# Substitutions in a minibinder against MinC

The target is the septum site-determining protein MinC from Bacillota.

Target sequence: MTRETVNNSSSTKPSVDSGFPIELEGLVDDNTILVQRTLRSGQSICHDGNVVVMGDVNPGAEIVAAGNIIVMGALRGVVHAGAQGDNDALVLAFRLRPTQLRIANHITRPPEEEESDPDYPEVARIKNDVVTIETFNAQMK

Starting binder: QDDDGALEITARNVTVETPDGEEIDADHLVIRFGKNGAELFYNYYDPDEGPVRVPAYRIEYDRENDEWRIYEIPDGEIVNLPAELRR

Predicted starting complex, target first:
């Protein structure tokens, strides 16, 4: 029910008031492209809106989106969401292991060896001027 | 609360690049996120046949092979098709 799901974080994770819900109703809209294939090395997508990939994004592939990026698979390439300065853009993937991730003007590189069990998708977004990665809990209301 | 806690994202007028590299305009895209995967479906309009329901797609994690798999569900759920095409 409530925002309590975020407060159920284990003691190994800081639970510093990360109760901001993820807005789901704006993740895709009428300026969205759905790409029904895996992106391989050397392939790229540049779109002035949201990008949804039904497949993986392999190392060497790149996505640049003015809006959100959603990868229904493993994201291992280079991605740039909110490429026109939208700090509210997010990156969602079932396994979020990008070579490089950028949201608006914030760049991050995740650890090379950390892999999680993909019970739920992972989301990267800017919180307090820092790119933060969280598990997308489908039980939240 | 809802039963399985699934999250649903919908959008209209989505451009779809099909696996063959064709671009079509989806009438209604639905993505449902659940435990261990997601379901995705959309409708589009065929000038000759009218509204067309695409099969639902299921994306799920295959632990045995450590990979995400995508496959069609022949009797996928019907979403926002004209009434004459649903039942």
């Amino acid at each position: 029910m409530t925002r309590e799901t975020v407060n159920n974080s284990s003691s190994t994770k800081p639970s510093v008031d990360s109760g901001f819900p993820i807005e789901l109703e704006g993740l895709v809209d009428d300026n969205t492209i759905l790409v029904q294939r895996t992106l391989r090395s050397g392939q790229s997508i540049c779109h002035d809106g949201n990008v949804v990939v039904m497949g993986d994004v392999n190392p060497g592939a790149e996505i640049v989106a003015a809006g959100n990026i959603i990868v229904m698979g493993a994201l291992r390439g280079v991605v740039h969401a909110g490429a026109q300065g939208d700090n509210d853009a997010l990156v969602l993937a079932f396994r979020l292991r990008p070579t490089q991730l950028r949201i608006a003007n914030h760049i991050t590189r995740p650890p090379e060896e950390e892999e999680s069990d993909p019970d739920y998708p992972e989301v990267a977004r800017i919180k307090n001027d820092v790119v933060t990665i969280e598990t997308f809990n489908a039980q939240m209301k | 609360q809802d039963d399985d806690g699934a999250l649903e994202i919908t959008a209209r007028n989505v451009t779809v690049e099909t696996p063959d590299g064709e671009e079509i305009d989806a009438d209604h895209l639905v993505i449902r996120f659940g435990k261990n995967g997601a379901e995705l479906f959309y409708n589009y309009y065929d000038p000759d046949e009218g509204p067309v329901r695409v099969p639902a797609y299921r994306i799920e994690y295959d632990r045995e092979n450590d990979e995400w798999r995508i496959y069609e569900i022949p009797d996928g759920e019907i979403v926002n098709l004209p009434a004459e095409l649903r039942r």

All structures and binding outcomes described here are computed predictions, and none has been measured.

## Round 1: p.Ala6Lys/p.Asn13Asp/p.Pro19Met

In the binder's loops, Ala6 has no stable contact, Asn13 grazes target Asp30, and Pro19 rests on target Gln36. Compared with the starting design, the variant is predicted to bind about equally, and it is set aside. Lys6 and Met19 reach the target only marginally. Asp13 packs against target Asp30, where like charges may cancel any benefit.

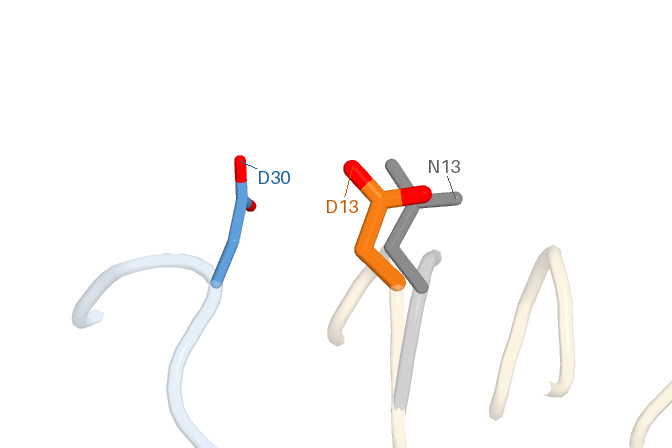
Position 13 (p.Asn13Asp) beside target Asp30, with the old side chain gray, the new one orange and the target blue. Dashes in these pictures mark polar contacts in a single prediction; the text goes by what most predictions agree on, which may be fewer bonds.

## Round 2: p.Thr15Tyr/p.Gly37Ala

Binder Thr15, in strand 2, forms backbone hydrogen bonds with target Thr32 and Leu34 and packs on Ile33; binder Gly37 skims target Phe94. The predicted binding outlook is neutral, so the current lead stays. Although the pose shifts, both replacements keep their contacts. Backbone pairing probably depends little on the side chain at 15.

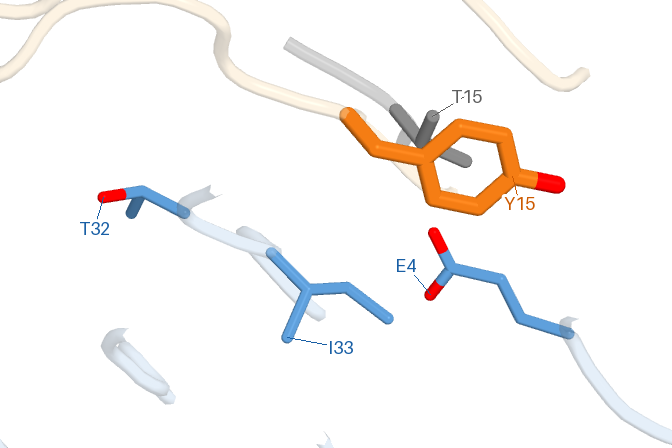
p.Thr15Tyr with target Glu4, Thr32 and Ile33.

## Round 3: p.Glu17Trp/p.Ala38Ile/p.Tyr61Val

Binder Glu17 pairs with the backbone of target Leu34 and Gln36 and contacts Val35. Binder Ala38 meets target Phe94, and binder Tyr61 hydrogen-bonds to target Arg95. The variant is dropped for weaker predicted binding. In a shifted pose, Trp17 loses target Val35, Ile38 adds Met72, and Val61 trades Arg95 for Phe94. Losing the tyrosine or crowding position 38 could be responsible.

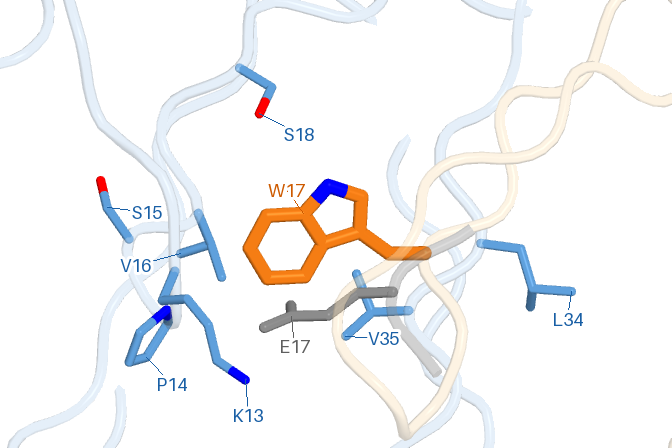
p.Glu17Trp with nearby target residues, including Leu34 and Val35.

## Round 4: p.Lys35Arg/p.Ala38Ser

Binder loop residue Lys35 lies against target Tyr120, and Ala38, in strand 4, against target Phe94. Placed in the current lead, these substitutions shift predicted binding sharply downward and are discarded. Arg35 adds a hydrogen bond to target Tyr120, while Ser38 leaves Phe94 and bonds to the Met72 backbone. A hydroxyl may be costly on this nonpolar patch.

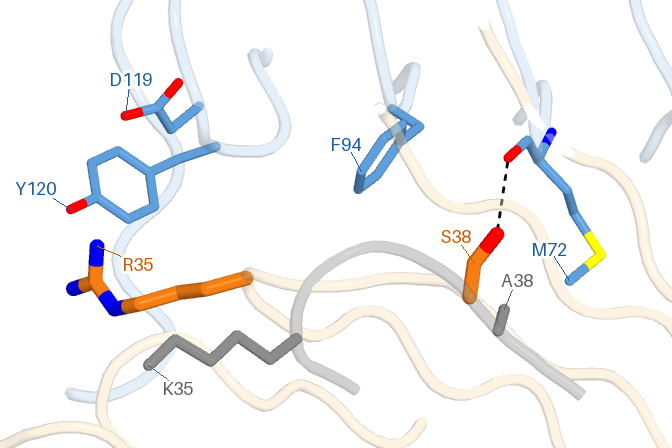
p.Lys35Arg/p.Ala38Ser with target Met72, Phe94, Asp119 and Tyr120.

## Round 5: p.Leu7Phe/p.Asn13His/p.Ala38Phe

Binder Leu7, in strand 1, packs on target Leu24 and Phe136; Asn13 brushes target Asp30, and Ala38 touches target Phe94. Against the current lead, the combination confers diminished predicted binding and is not kept. Phe7 exchanges target Leu24 for Ala138, and His13 stays peripheral. Phe38 contacts target Met72 and Phe94, but the pose moves and binder Phe33 loses Phe94, suggesting crowding.

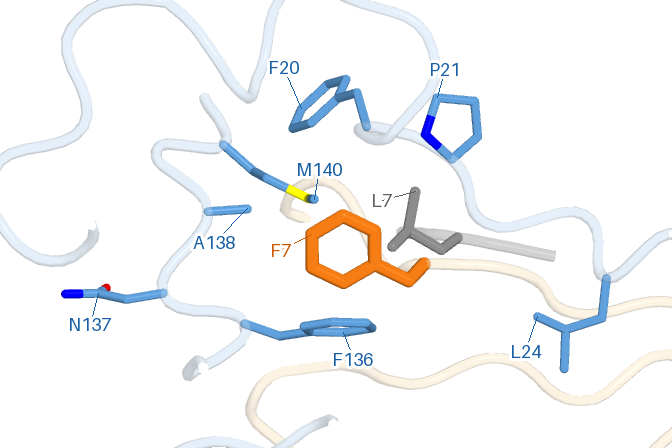
p.Leu7Phe among target residues including Leu24, Phe136 and Ala138.

## Round 6: p.Gly34Pro/p.Lys35Asp/p.Ile59Thr

Binder Gly34 skims target Asp119 and Tyr120, Lys35 rests on that tyrosine, and Ile59, in strand 5, covers target Met72 and Phe94. The variant is computed to bind less well, and the current lead stands. The pose changes, Pro34 and Thr59 lack stable contacts, and Asp35 only grazes the target. Lost hydrophobic packing is a plausible cause.

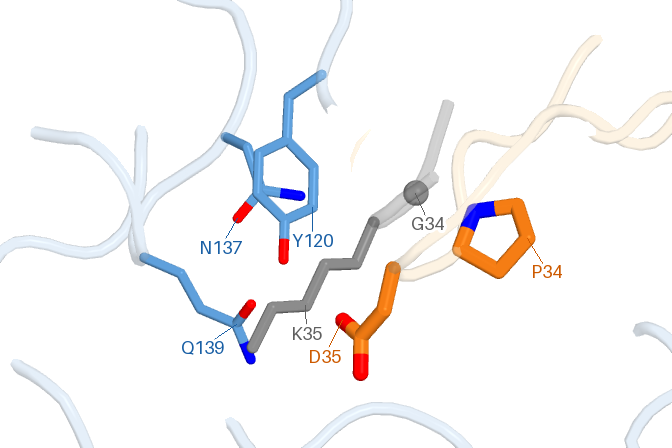
p.Gly34Pro/p.Lys35Asp near target Tyr120, Asn137 and Gln139, with the old binder superposed on the new pose.

## Round 7: p.Leu29Ser/p.Gly34Phe

Both positions touch the target lightly: binder Leu29, in strand 3, at target Leu34, and binder Gly34 at target Asp119 and Tyr120. The predicted outlook is strongly negative, and neither substitution is retained. Ser29 detaches, Phe34 just reaches target Phe94, and binder Tyr42 loses target Leu34. These small changes hardly explain the drop; the binder's own fold may be strained.

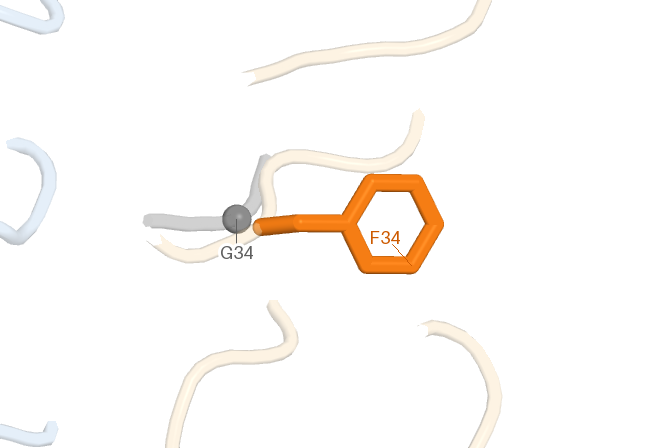
p.Gly34Phe, with the old binder superposed on the new pose and no target residue close enough to draw.

## Round 8: p.Ile9Leu/p.Phe33Asp

Binder Ile9 contacts target Leu27 and Val28, while binder Phe33 sits among target Leu92, Phe94, Pro121 and Phe136. The variant is dropped, with far weaker predicted binding. No reliable complex emerges, so new contacts cannot be read. Putting a carboxylate in a hydrophobic pocket seems likelier to be the cause than the conservative change at 9.

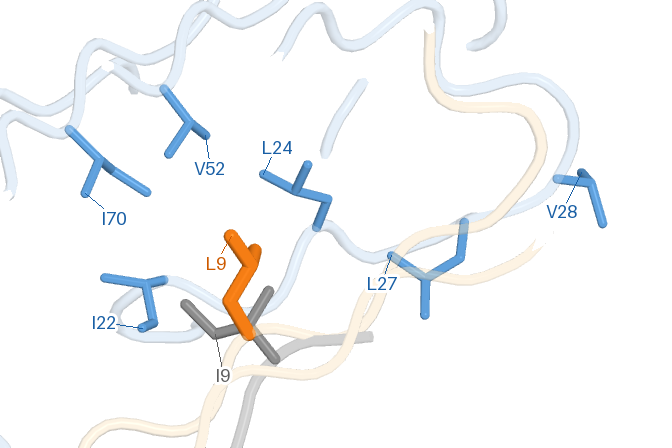
p.Ile9Leu with target residues including Leu24, Leu27 and Val28.

## Round 9: p.Gly5Asp/p.Arg63Tyr

Binder Gly5 makes no lasting contact, and loop residue Arg63 forms a salt bridge with target Asp117. Together the substitutions shift predicted binding favorably, and the variant becomes the current lead. In an altered pose, Asp5 grazes target Phe20. Tyr63 packs on target Phe94, Asp119 and Tyr120, with hydrogen bonds to the Phe94 backbone and to Arg95. This broader footprint may help, though neither substitution is tested alone.

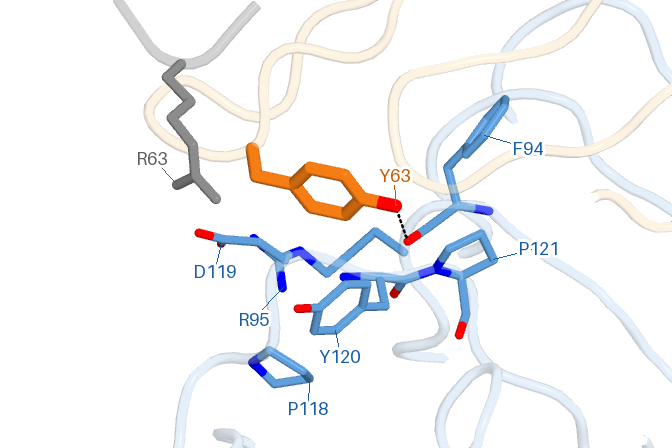
p.Arg63Tyr with target Phe94, Arg95 and Pro118 to Pro121, with the old binder superposed on the new pose.

## Round 10: p.Thr10Tyr/p.Tyr63Lys

Binder Thr10 brushes target Leu27 and Val28, and Tyr63 holds the contacts just described. Against the current lead, the pair confers essentially no change in predicted binding and is not adopted. The pose shifts, Lys63 has no stable contact, and Tyr10 pairs with the backbone of target Leu27. Either that pairing compensates, or Tyr63 matters less than its contacts suggest.

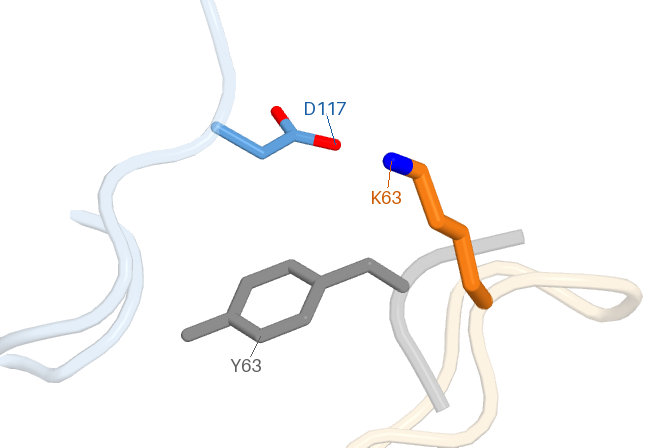
p.Tyr63Lys near target Asp117, with the old binder superposed on the new pose.

## Round 11: p.Ala11Ile/p.Ile59Pro/p.Tyr61Phe

Binder Ala11 now touches target Thr32, Ile59 meets target Met72, and Tyr61 spans target Gly73, Phe94 and Arg95. Predicted binding is judged much worse than the current lead's, and the variant is abandoned. The complex cannot be placed with confidence. Proline lacks a backbone NH and may disrupt binder strand 5, although the other substitutions could contribute.

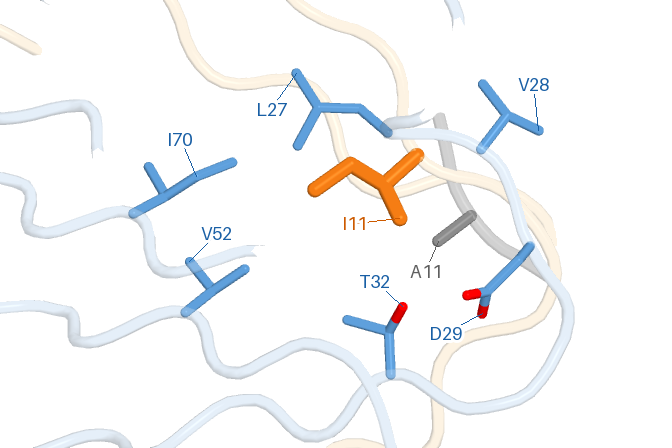
p.Ala11Ile with target residues including Val28, Asp29 and Thr32.

## Round 12: p.Ala38Trp/p.Leu40His/p.Glu84Leu

Binder Ala38 skims target Met72 and Phe94, Leu40 covers target Leu34, Met54 and Met72, and Glu84 has no persistent contact. The predicted outlook is markedly negative, leaving the current lead in place. Trp38 packs on target Met72, Leu92 and Phe94, but His40 keeps only Met54, and Leu84 merely brushes Gln36. The pose moves and binder Tyr63 loses hydrogen bonds. Bulk at 38 and polarity at 40 probably fit poorly.

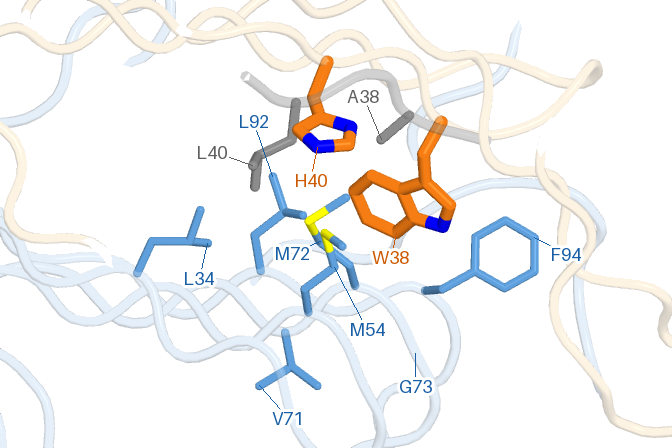
p.Ala38Trp/p.Leu40His with target residues including Leu34, Met54, Met72 and Phe94.

## Round 13: p.Ala6Met/p.Thr15Ile/p.Lys35Arg

Binder Ala6 grazes target Phe136, Thr15 pairs with target Thr32 and Leu34 beside Ile33, and Lys35 rests on target Tyr120. Predicted to bind better, the variant is kept as the current lead. Met6 stays marginal, Ile15 preserves its contacts with a more hydrophobic side chain, and Arg35 adds a hydrogen bond to the target Asp119 backbone. Credit cannot be divided, but arginine's presence here points to Ser38 as the liability in round 4.

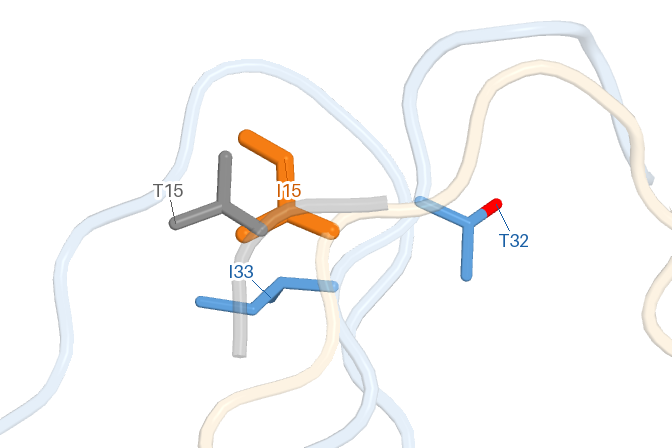
p.Thr15Ile with target Thr32 and Ile33.

## Round 14: p.Gln1Glu/p.Met6Asp

Binder Gln1 has no stable contact, and Met6 lightly touches target Ala138. In the current lead, these substitutions shift predicted binding unfavorably and are discarded. Glu1 remains free, Asp6 grazes target Phe136, and binder Arg35 loses its bond to target Asp119. The contacts explain little, though added negative charge may suit this acidic target poorly.

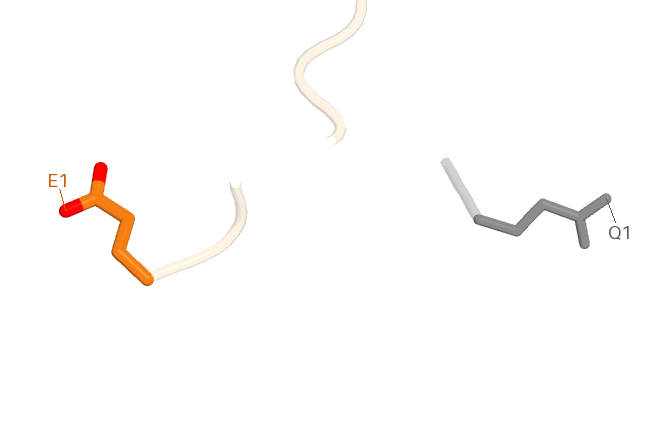
p.Gln1Glu, with the old binder superposed on the new pose and no target residue within drawing range.

## Round 15: p.Ala11Leu/p.Trp68Leu

Binder Ala11 contacts target Val28, while Trp68, in strand 6, lies on target Gly55 and Asp56 and hydrogen-bonds to the latter. The pair confers improved predicted binding and gives the new current lead. Leu11 packs on target Asp29 and Thr32, and Leu68 on target Gly55, Met72 and Gly73. Binder Arg12 gains backbone bonds to target Asp29 and Asn31 and a salt bridge with Asp29. Longer backbone pairing and snugger nonpolar packing may both contribute.

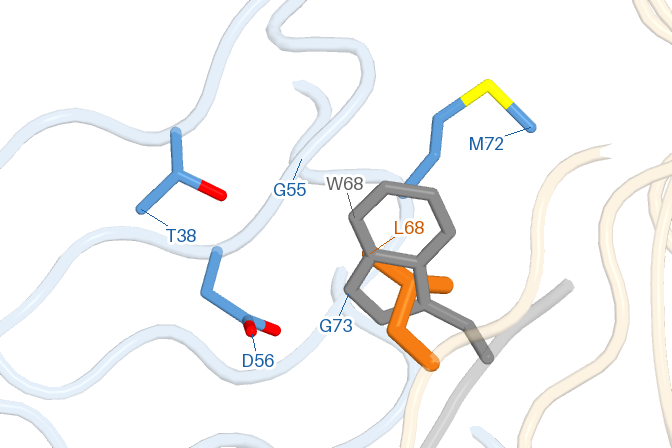
p.Trp68Leu with target Thr38, Gly55, Asp56, Met72 and Gly73.

## Round 16: p.Tyr57Phe/p.Tyr61Phe

Binder Tyr57 hydrogen-bonds to target Gln36 and packs on Met54; binder Tyr61 covers target Gly73, Ala74, Phe94 and Arg95. The variant is modelled as binding less well and is not carried forward. Both rings keep their packing, but the Gln36 bond disappears, as does binder Arg12's backbone pairing. At least one hydroxyl therefore appears useful.

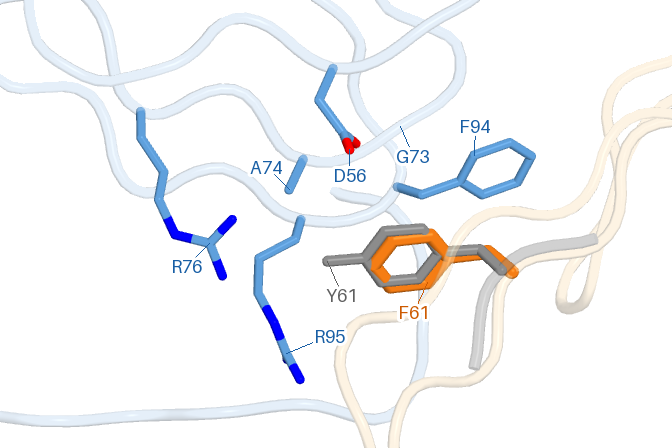
p.Tyr61Phe with target residues including Gly73, Ala74, Phe94 and Arg95.

## Final design

The best design is that of round 15, carrying p.Gly5Asp/p.Ala6Met/p.Ala11Leu/p.Thr15Ile/p.Lys35Arg/p.Arg63Tyr/p.Trp68Leu. It is predicted to bind far better than the starting design, through a confidently modelled interface.

Final binder: QDDDDMLEITLRNVIVETPDGEEIDADHLVIRFGRNGAELFYNYYDPDEGPVRVPAYRIEYDYENDELRIYEIPDGEIVNLPAELRR

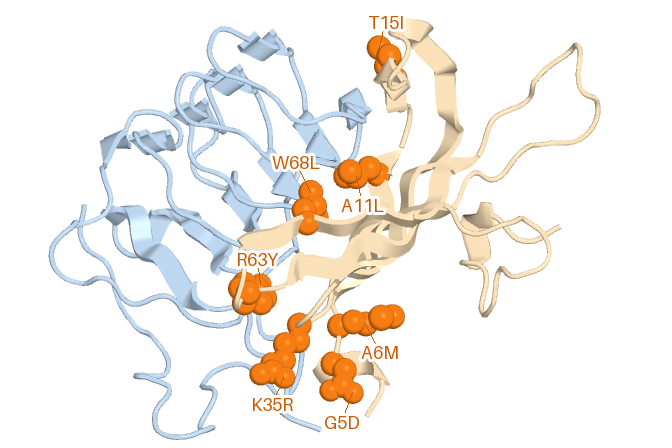
The final complex, with the target pale blue, the binder pale orange and side chains that differ from the start as orange spheres.

## What the predictions favor against MinC

The predictions favor backbone pairing of binder residues 12, 13, 15 and 17 with target Asp29 to Gln36, beside a hydrophobic face. On that face, binder Leu7 and Ile9 meet target Leu24, and binder Ile31, Phe33, Leu40 and Leu68 cover the patch around target Met54, Met72, Leu92 and Phe94. Binder position 38 appears to need a small nonpolar residue, since every replacement of alanine accompanies weaker predicted binding.

At the rim, the favored design has binder Tyr57 bonding to target Gln36, Tyr61 and Tyr63 against target Phe94 and Arg95, and Arg35 on target Tyr120. Binder Arg12 and Asp66 form salt bridges with target Asp29 and Arg95, respectively. Tyr63 may be replaceable.

The predictions disfavor polar side chains at binder positions 29, 33, 40 and 59, proline in strand 5, replacing Gly34, removing both hydroxyls at 57 and 61, and acidic residues at 1 and 6 together. Because substitutions are always tested in combination, these assignments to individual positions remain inferences.